# Editing a nanobody against a Sphingobium head-tail joining protein

Our target was the head-tail joining protein from an unclassified Sphingobium.

Target sequence: MRPDEEAALADIRAAFSETVIYTGAGLASKPIPAVRMEDGAPAFQGAGSTLRKITFEIAQADLPSEPRKGDLLVSDGVECKVIDRTRRDDVAAWWLVVQA

Starting nanobody, numbered sequentially along the chain: QVQLQESGGGLVQAGGSLRLSCAASAALSDLEFIGWYRQAPGKERAAAAAALGDGGTLAADSVKGRFTISRDNAKNTVYLQMNSLKPEDTAVYYCAAKLDLRSGERYWGQGTQVTVSS

A model of the two together, with the target as the first chain:
Amino acid sequence: MRPDEEAALADIRAAFSETVIYTGAGLASKPIPAVRMEDGAPAFQGAGSTLRKITFEIAQADLPSEPRKGDLLVSDGVECKVIDRTRRDDVAAWWLVVQA
Amino acid sequence: QVQLQESGGGLVQAGGSLRLSCAASAALSDLEFIGWYRQAPGKERAAAAAALGDGGTLAADSVKGRFTISRDNAKNTVYLQMNSLKPEDTAVYYCAAKLDLRSGERYWGQGTQVTVSS
């Protein structure tokens, strides 16, 4: 990824990031930045379906190795388990679906 | 070139609600990012909430749980539903869009004033 592209993505991430405590991918209970993403508006996307999944975007640079199912992520004091992962090289990130 | 037009601002008492609209001149499916920034008096412009092209939504910590972004693709319009408004939410709210997340280019609307009285 080019440095100017990396800077543009970092600007968006900085605007919406929170700190999570991550265990896995070579980290032991380490605070790292993550962007919490929710699926679209509930009224138009089937509110009341099985939408307990929350997705976190974590920059590849913030993880020493690949995240795995079963890794732990604490957000706002709630411990979540990684249940799915998607590698997003186009934005130099991992998208991690978690379950509390 | 994307043109953005905000509407729905106004004066509201604390605890009240407002809904802002942002009409885009391009199809929302062509935008990788569209959302809302706000600038309070004497403060830097800061992000409030946004929608990503793949359907994900984002919210800043200060508005999480109170502001909800939604989209109407048929009208090329995004909405910001603002509930439980506080005096510190007083700001000019700007719609902003990006065609490409990896580009530095960002399009801005002209802004709409939201004033929350105590």
């Amino acid at each position: 990824m080019r440095p100017d592209e990396e800077a543009a993505l970092a600007d968006i991430r900085a605007a919406f990031s929170e700190t999570v405590i991550y265990t896995g991918a070579g980290l032991a209970s380490k605070p790292i930045p993550a962007v919490r993403m929710e699926d679209g508006a509930p009224a138009f996307q089937g509110a009341g379906s099985t939408l307990r999944k929350i997705t976190f975007e974590i920059a590849q640079a913030d993880l020493p190795s690949e995240p795995r199912k079963g890794d732990l992520l604490v957000s706002d004091g709630v411990e979540c388990k990684v249940i799915d992962r998607t590698r997003r090289d186009d934005v130099a990130a991992w998208w991690l679906v978690v379950q509390a | 070139q994307v043109q953005l037009q905000e509407s729905g601002g106004g004066l509201v008492q604390a605890g009240g609600s407002l809904r802002l609209s942002c009409a885009a001149s391009a199809a929302l499916s062509d935008l990788e990012f569209i959302g809302w920034y706000r600038q309070a008096p004497g403060k830097e412009r800061a992000a409030a909430a946004a929608a990503l092209g793949d359907g994900g939504t984002l919210a800043a910590d200060s508005v999480k749980g109170r502001f909800t972004i939604s989209r109407d693709n048929a009208k090329n319009t995004v909405y910001l539903q603002m509930n439980s408004l506080k005096p510190e939410d007083t700001a000019v709210y700007y719609c902003a869009a990006k065609l490409d997340l990896r580009s530095g280019e960002r399009y801005w609307g002209q802004g709409t004033q939201v004033t929350v009285s105590s």

All the structures and binding outcomes here were computed rather than measured.

## CDR2 and the hydrophobic centre

Round 1 changed Leu58 to Met in the binder's CDR2, and the prediction was that it would bind better. Leucine had rested against target Phe16 and Met37. Methionine kept both and also reached Val35, while binder Leu52 picked up target Trp95. A longer, unbranched side chain probably followed this hydrophobic surface more easily. The edit entered the parent sequence, meaning the best design so far, from which each round began.

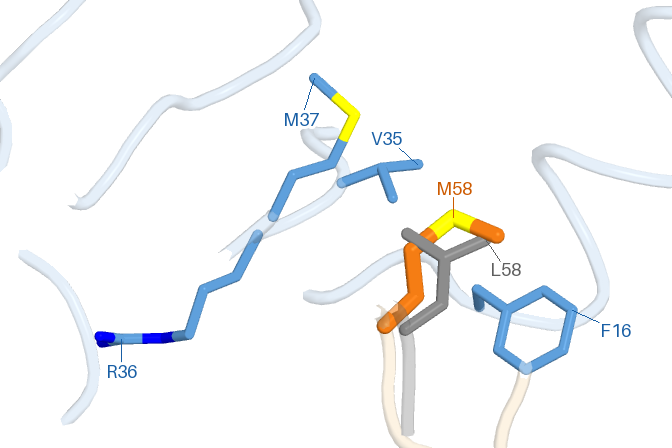
Leu58 to Met beside target Phe16, Val35 and Met37, with the old side chain gray, the new one orange and target residues blue. In every panel, a dashed line is a polar contact in that particular model; the description keeps to bonds found in a majority of the models.

With Phe33 to Trp in place in CDR1, predicted binding in round 2 was far weaker than for the parent sequence. Phenylalanine had touched both Ile12 and Phe16 on a target helix. Tryptophan held only Ile12, and a new contact between binder Leu101 and target Val91 did not compensate. The larger ring may have been unable to settle against both helix residues at once, and Phe33 stayed.

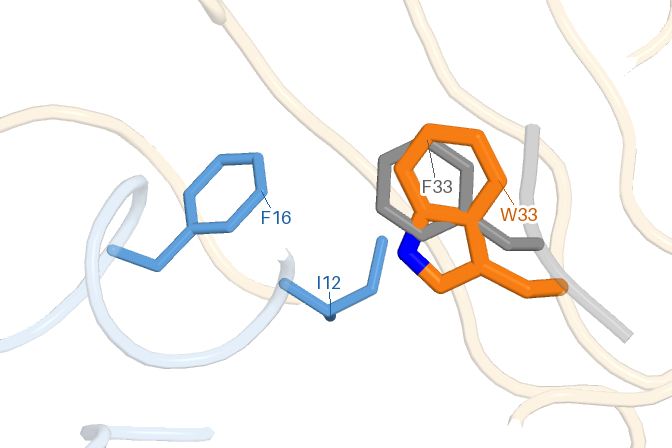
Phe33 to Trp, with target Ile12 and Phe16.

In the round 3 model, Lys98 to Val in CDR3 appeared to leave the binder much worse at binding. We tend to think of lysine as a charge, but it also has a long hydrocarbon stem, and this one had lain against target Ile12. Valine, presumably too short, made no lasting contact. Binder Arg102 also lost target Leu9, and despite gains elsewhere in the loop, the edit was dropped.

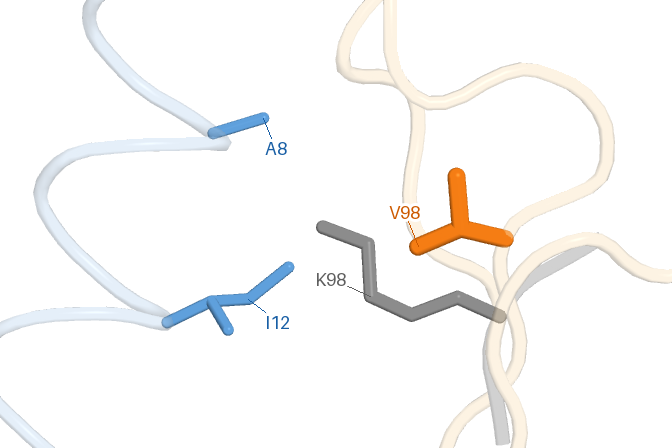
Lys98 to Val, with target Ala8 and Ile12.

Round 4 changed Gly56 to Lys in CDR2, and the binder was expected to bind better. Glycine, having no side chain, had only skimmed the target strand from Met37 to Asp39. Lysine lay against target Met37 and Trp95 and formed a salt bridge with Asp39, while binder Lys64 gained contact with target Arg36. Using both stem and charged tip apparently outweighed the like charge of target Lys53 nearby. Lys56 joined the parent sequence.

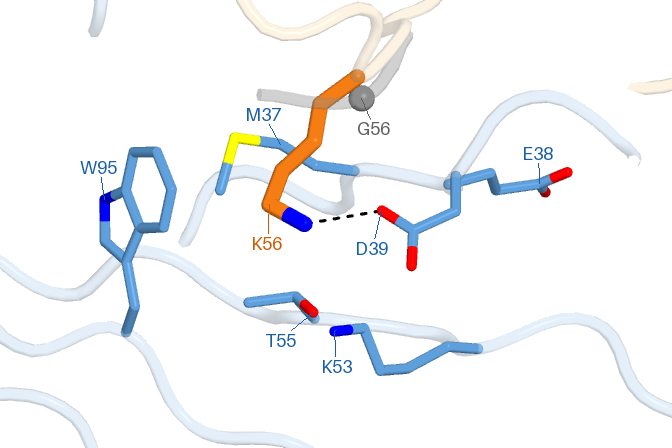
Gly56 to Lys, with target Met37, Asp39, Lys53 and Trp95.

## CDR3 and the target's N-terminal helix

With Ala59 to Leu in CDR2, and Gly104 to Lys and Arg106 to Phe in CDR3, computed binding in round 5 was stronger than for the parent sequence. Notice how the salt bridge to target Asp11 changed hands. Arg106 had supplied it, and now Lys104 did, also resting on target Ala7 and Ala8, where glycine had merely brushed Ala8. Phe106 only grazed target Ile12, and position 59 remained at the fringe of target Phe16. Lys104 offered a tempting explanation, but no variant isolated it. All three edits were carried forward.

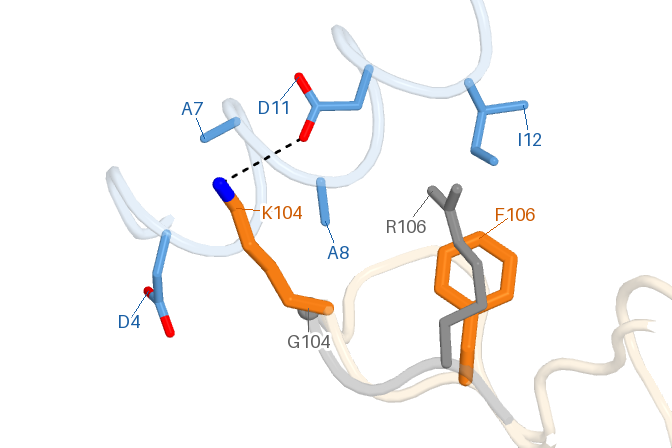
Gly104 to Lys and Arg106 to Phe, with target Ala7, Ala8, Asp11 and Ile12.

In the round 6 model, Thr57 to Arg and Met58 to Phe in CDR2, with Arg102 to Phe in CDR3, appeared to make binding far worse. In the parent sequence, Thr57 shared a backbone hydrogen bond with target Glu38, Met58 covered the hydrophobic patch, and Arg102 lay along target Glu5 and Leu9. The variant could not be placed reliably on the target, so crowding in CDR2 was only a guess. None of these edits was kept.

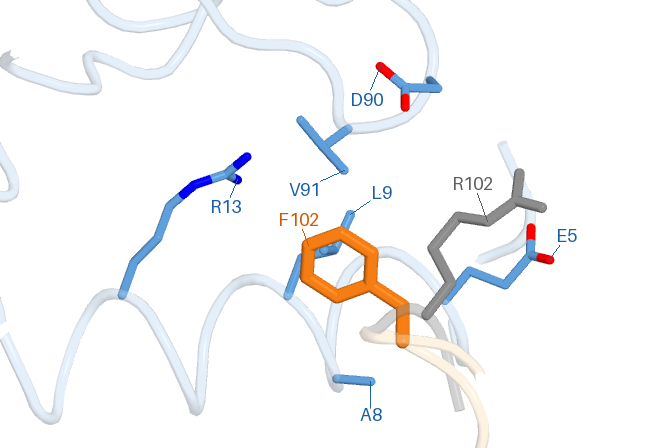
Arg102 to Phe, with the variant laid onto the earlier design's pose beside target Glu5, Ala8 and Leu9.

Round 7 combined Lys56 to Gly in CDR2 with Asp100 to Arg and Arg102 to Val in CDR3, and the binder was predicted to bind far worse. Again, no trustworthy arrangement emerged. Glycine removed the side chain that bridged to target Asp39, undoing round 4, and valine shortened the one beside target Glu5 and Leu9. Asp100 had no regular partner on the target, though reversing its charge could still have mattered. The parent sequence stood.

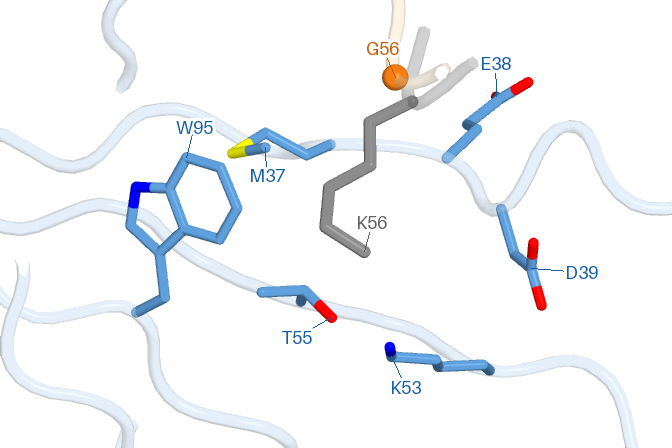
Lys56 to Gly, with target Met37, Asp39, Thr55 and Trp95.

With Leu101 to Arg in place in CDR3, modelled binding in round 8 was about the same as for the parent sequence. Leucine had hardly reached target Ala8 and Leu9. Arginine found target Val91 and a salt bridge with Glu57, but came close to the target's positive Arg13, and binder Lys104 lost target Ala7. The gains and costs plausibly cancelled, and Leu101 was retained.

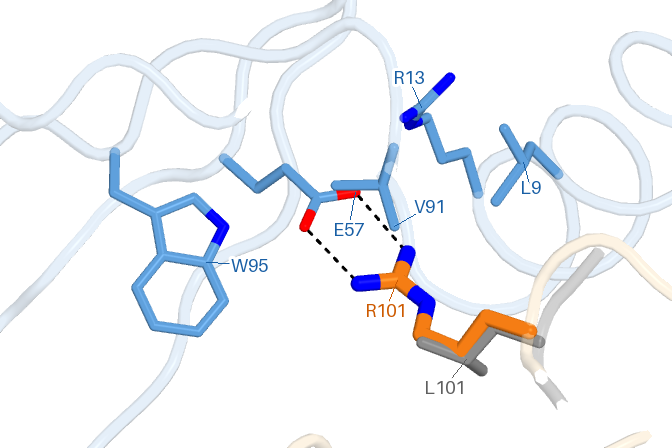
Leu101 to Arg, with target Arg13, Glu57 and Val91.

In the round 9 model, Leu101 to Ala appeared to leave the binder far worse at binding. Alanine traded leucine's faint helix contacts for equally faint ones with target Asp90 and Val91. The clearer losses were elsewhere: binder Arg102 left target Glu5 and Leu9, and binder Asp54 left target Trp95. Since arginine had been tolerated, a sizeable side chain here may have helped hold CDR3 in position. The edit was discarded.

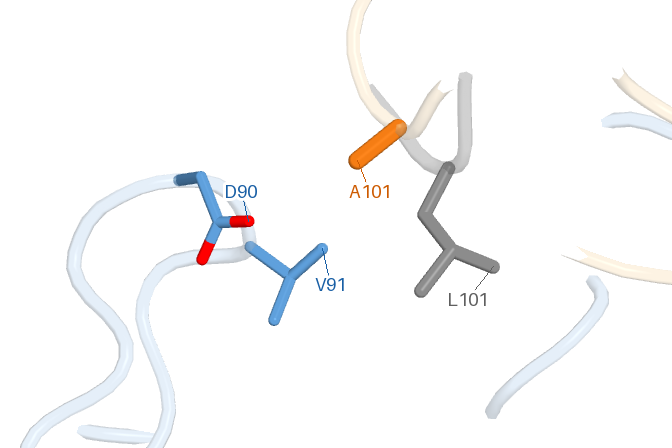
Leu101 to Ala, with the old binder laid onto the new pose beside target Asp90 and Val91.

## The three loops across the helix and strands

Round 10 brought Phe33 to Asp in CDR1 together with Leu52 to Arg and Met58 to Ile in CDR2, and the prediction was for much worse binding. Asp33 kept target Ile12 but lost Phe16. Arg52 retained leucine's contact with target Trp95 and added Ile12, Met37 and a salt bridge to Glu57. Ile58 added target Ile12 to methionine's partners. Yet the binder shifted, and its Arg102 and Lys104 lost helix contacts. Putting charges against hydrophobic surface may have cost more than the new contacts returned, and the set was dropped.

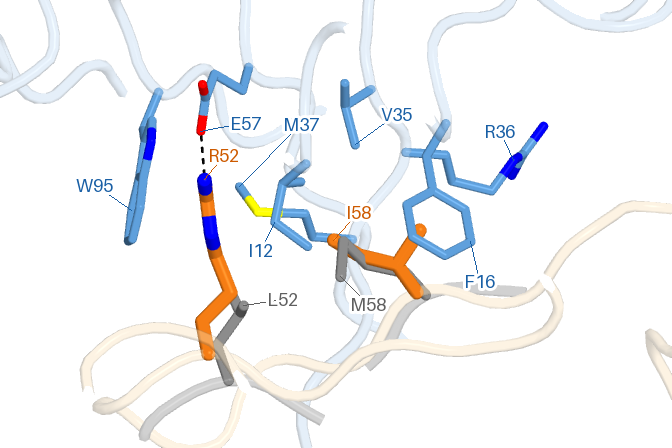
Met58 to Ile and Leu52 to Arg, with target Ile12, Phe16, Met37, Glu57 and Trp95.

With Leu52 to Asp in CDR2, and Lys98 to Arg and Arg102 to Ile in CDR3, predicted binding in round 11 was far weaker than for the parent sequence. Leu52 had leaned on target Trp95, Lys98 by now just brushed target Ile12, and Arg102 met target Glu5 and Leu9. Aspartate seemed a poor substitute for leucine beside an aromatic ring, but the complex was too uncertain to show a cause. Nothing was carried forward.

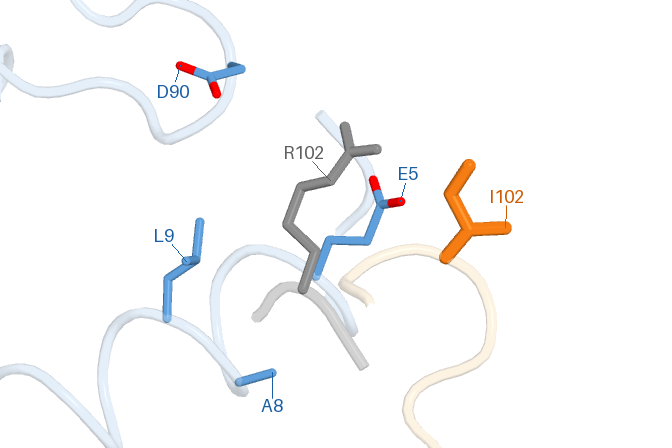
Arg102 to Ile, with the variant laid onto the earlier design's pose beside target Glu5, Ala8 and Leu9.

In the round 12 model, Lys56 to Arg in CDR2, with Ser103 to Thr and Phe106 to Leu in CDR3, appeared to weaken binding greatly. Arg56 kept target Met37 and Trp95 and hydrogen-bonded to Thr55, but lost the Asp39 salt bridge and sat near the target's positive Lys53. Position 103 still skimmed target Ala8, while Leu106 lost phenylalanine's light touch on target Ile12. Each edit looked conservative, yet a misplaced charge may have contributed to the large drop. The parent sequence remained.

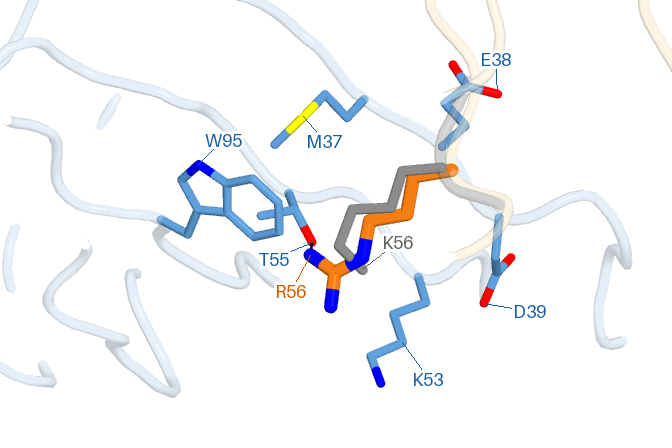
Lys56 to Arg, with target Met37, Asp39, Lys53, Thr55 and Trp95.

Round 13 made one edit in each CDR, Phe33 to His, Leu52 to Gln and Arg102 to Gln, and the binder was expected to bind far worse. His33 held target Ile12 without Phe16, and Gln52 gave up target Trp95 for a glancing contact with Met37. Gln102 left the helix to hydrogen-bond with the backbone of target Asp90, while binder Lys104 lost target Ala7 and Ala8. That bond probably could not replace so much nonpolar contact, and the edits were set aside.

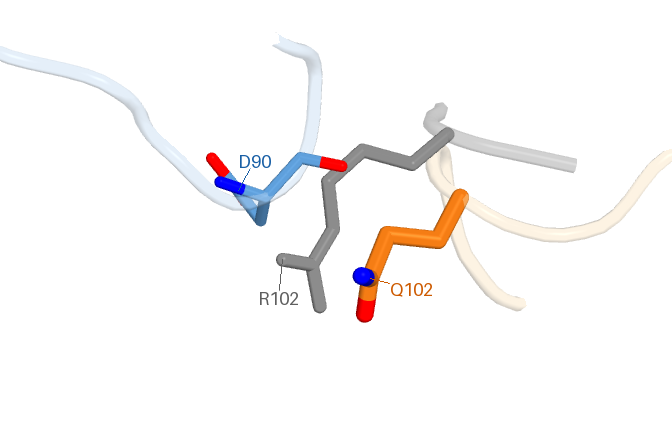
Arg102 to Gln, with the old binder laid onto the new pose beside target Asp90.

## Around target Phe16

With Ala50 to Leu in place in CDR2, computed binding in round 14 was far weaker than for the parent sequence. Alanine's methyl group had sat directly against target Phe16. With leucine, the prediction found no dependable placement for the binder. The likely reading was that this spot was already full, with no room for a larger hydrophobic group. Ala50 stayed.

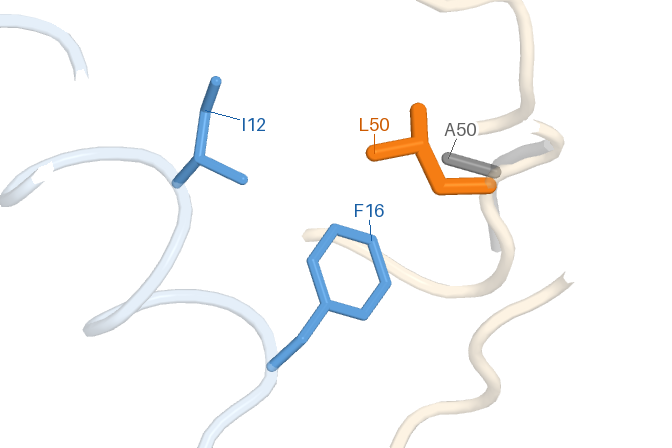
Ala50 to Leu, with target Ile12 and Phe16.

In the round 15 model, Met58 to Leu in CDR2 appeared to leave the binder worse at binding. Leucine still met target Phe16 and Met37, but no longer Val35. Here we had round 1 in reverse, in a different background, which supported the idea that methionine's reach mattered. Met58 was kept.

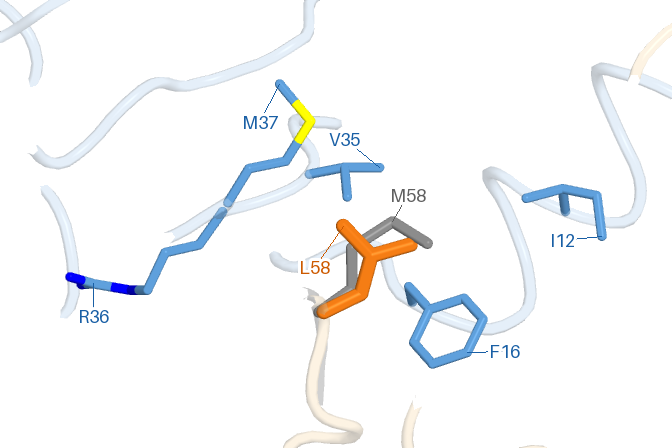
Met58 to Leu, with target Phe16, Val35 and Met37.

Round 16 edited all three CDRs, with Phe33 to Ile, Leu52 to Pro and Leu101 to Lys, and the binder was predicted to bind much worse. Ile33 touched target Ile12 and Arg13 but lost Phe16, Pro52 scarcely reached target Trp95, and Lys101 moved to target Asp90. The binder shifted, gaining salt bridges from its Glu32 and Asp54 to target Arg13 and Arg88 respectively, while its Arg102 and Lys104 lost helix contacts. The new charge pairs apparently could not offset the lost packing, and the parent sequence stood.

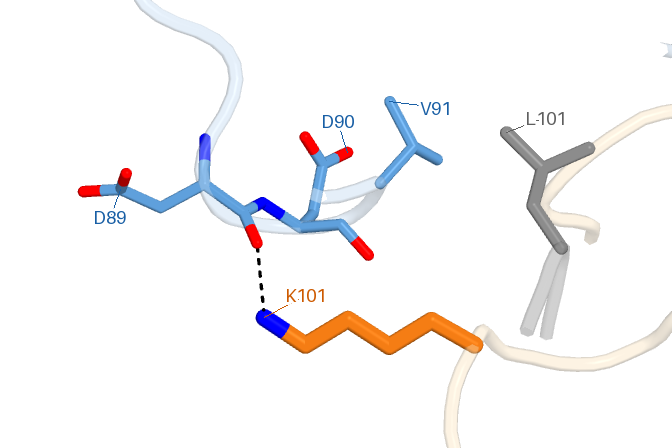
Leu101 to Lys, with the old binder laid onto the new pose beside target Asp89, Asp90 and Val91.

## The whole interface

The best design was the one from round 5, carrying Gly56 to Lys, Leu58 to Met, Ala59 to Leu, Gly104 to Lys and Arg106 to Phe. Its interface was modelled with confidence, and it was predicted to bind far better than the starting nanobody.

Final sequence: QVQLQESGGGLVQAGGSLRLSCAASAALSDLEFIGWYRQAPGKERAAAAAALGDGKTMLADSVKGRFTISRDNAKNTVYLQMNSLKPEDTAVYYCAAKLDLRSKEFYWGQGTQVTVSS

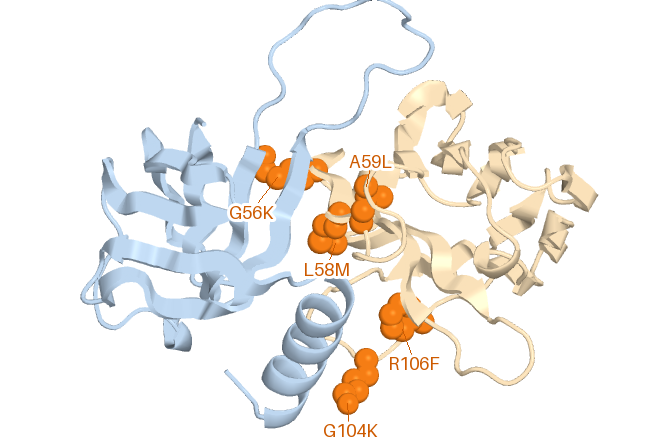
The final complex, with the target pale blue, the binder pale orange and side chains that differ from the start as orange spheres.

So what did this target want? The predictions favored a closely fitted hydrophobic centre around target Phe16: phenylalanine at binder position 33, a small alanine at 50, and a flexible methionine at 58 reaching target Val35. Beside it, they favored Lys56, with its stem against target Met37 and Trp95 and its charge paired with Asp39. Binder Leu52 on target Trp95, the backbone bond from Thr57 to target Glu38, and the salt bridge from Lys64 to target Glu18 completed that side, though none was tested alone.

In CDR3, the predictions preferred lysine to valine at 98, and leucine or arginine to alanine at 101. The best design also laid the long side chains of Arg102 and Lys104 along the target helix, with Lys104 paired to target Asp11, although both positions were edited only in combinations. What the predictions disfavored was extra bulk at 33 or 50, sets of edits that made 33 or 52 polar, and new salt bridges bought at the expense of contact with target Phe16 and the helix.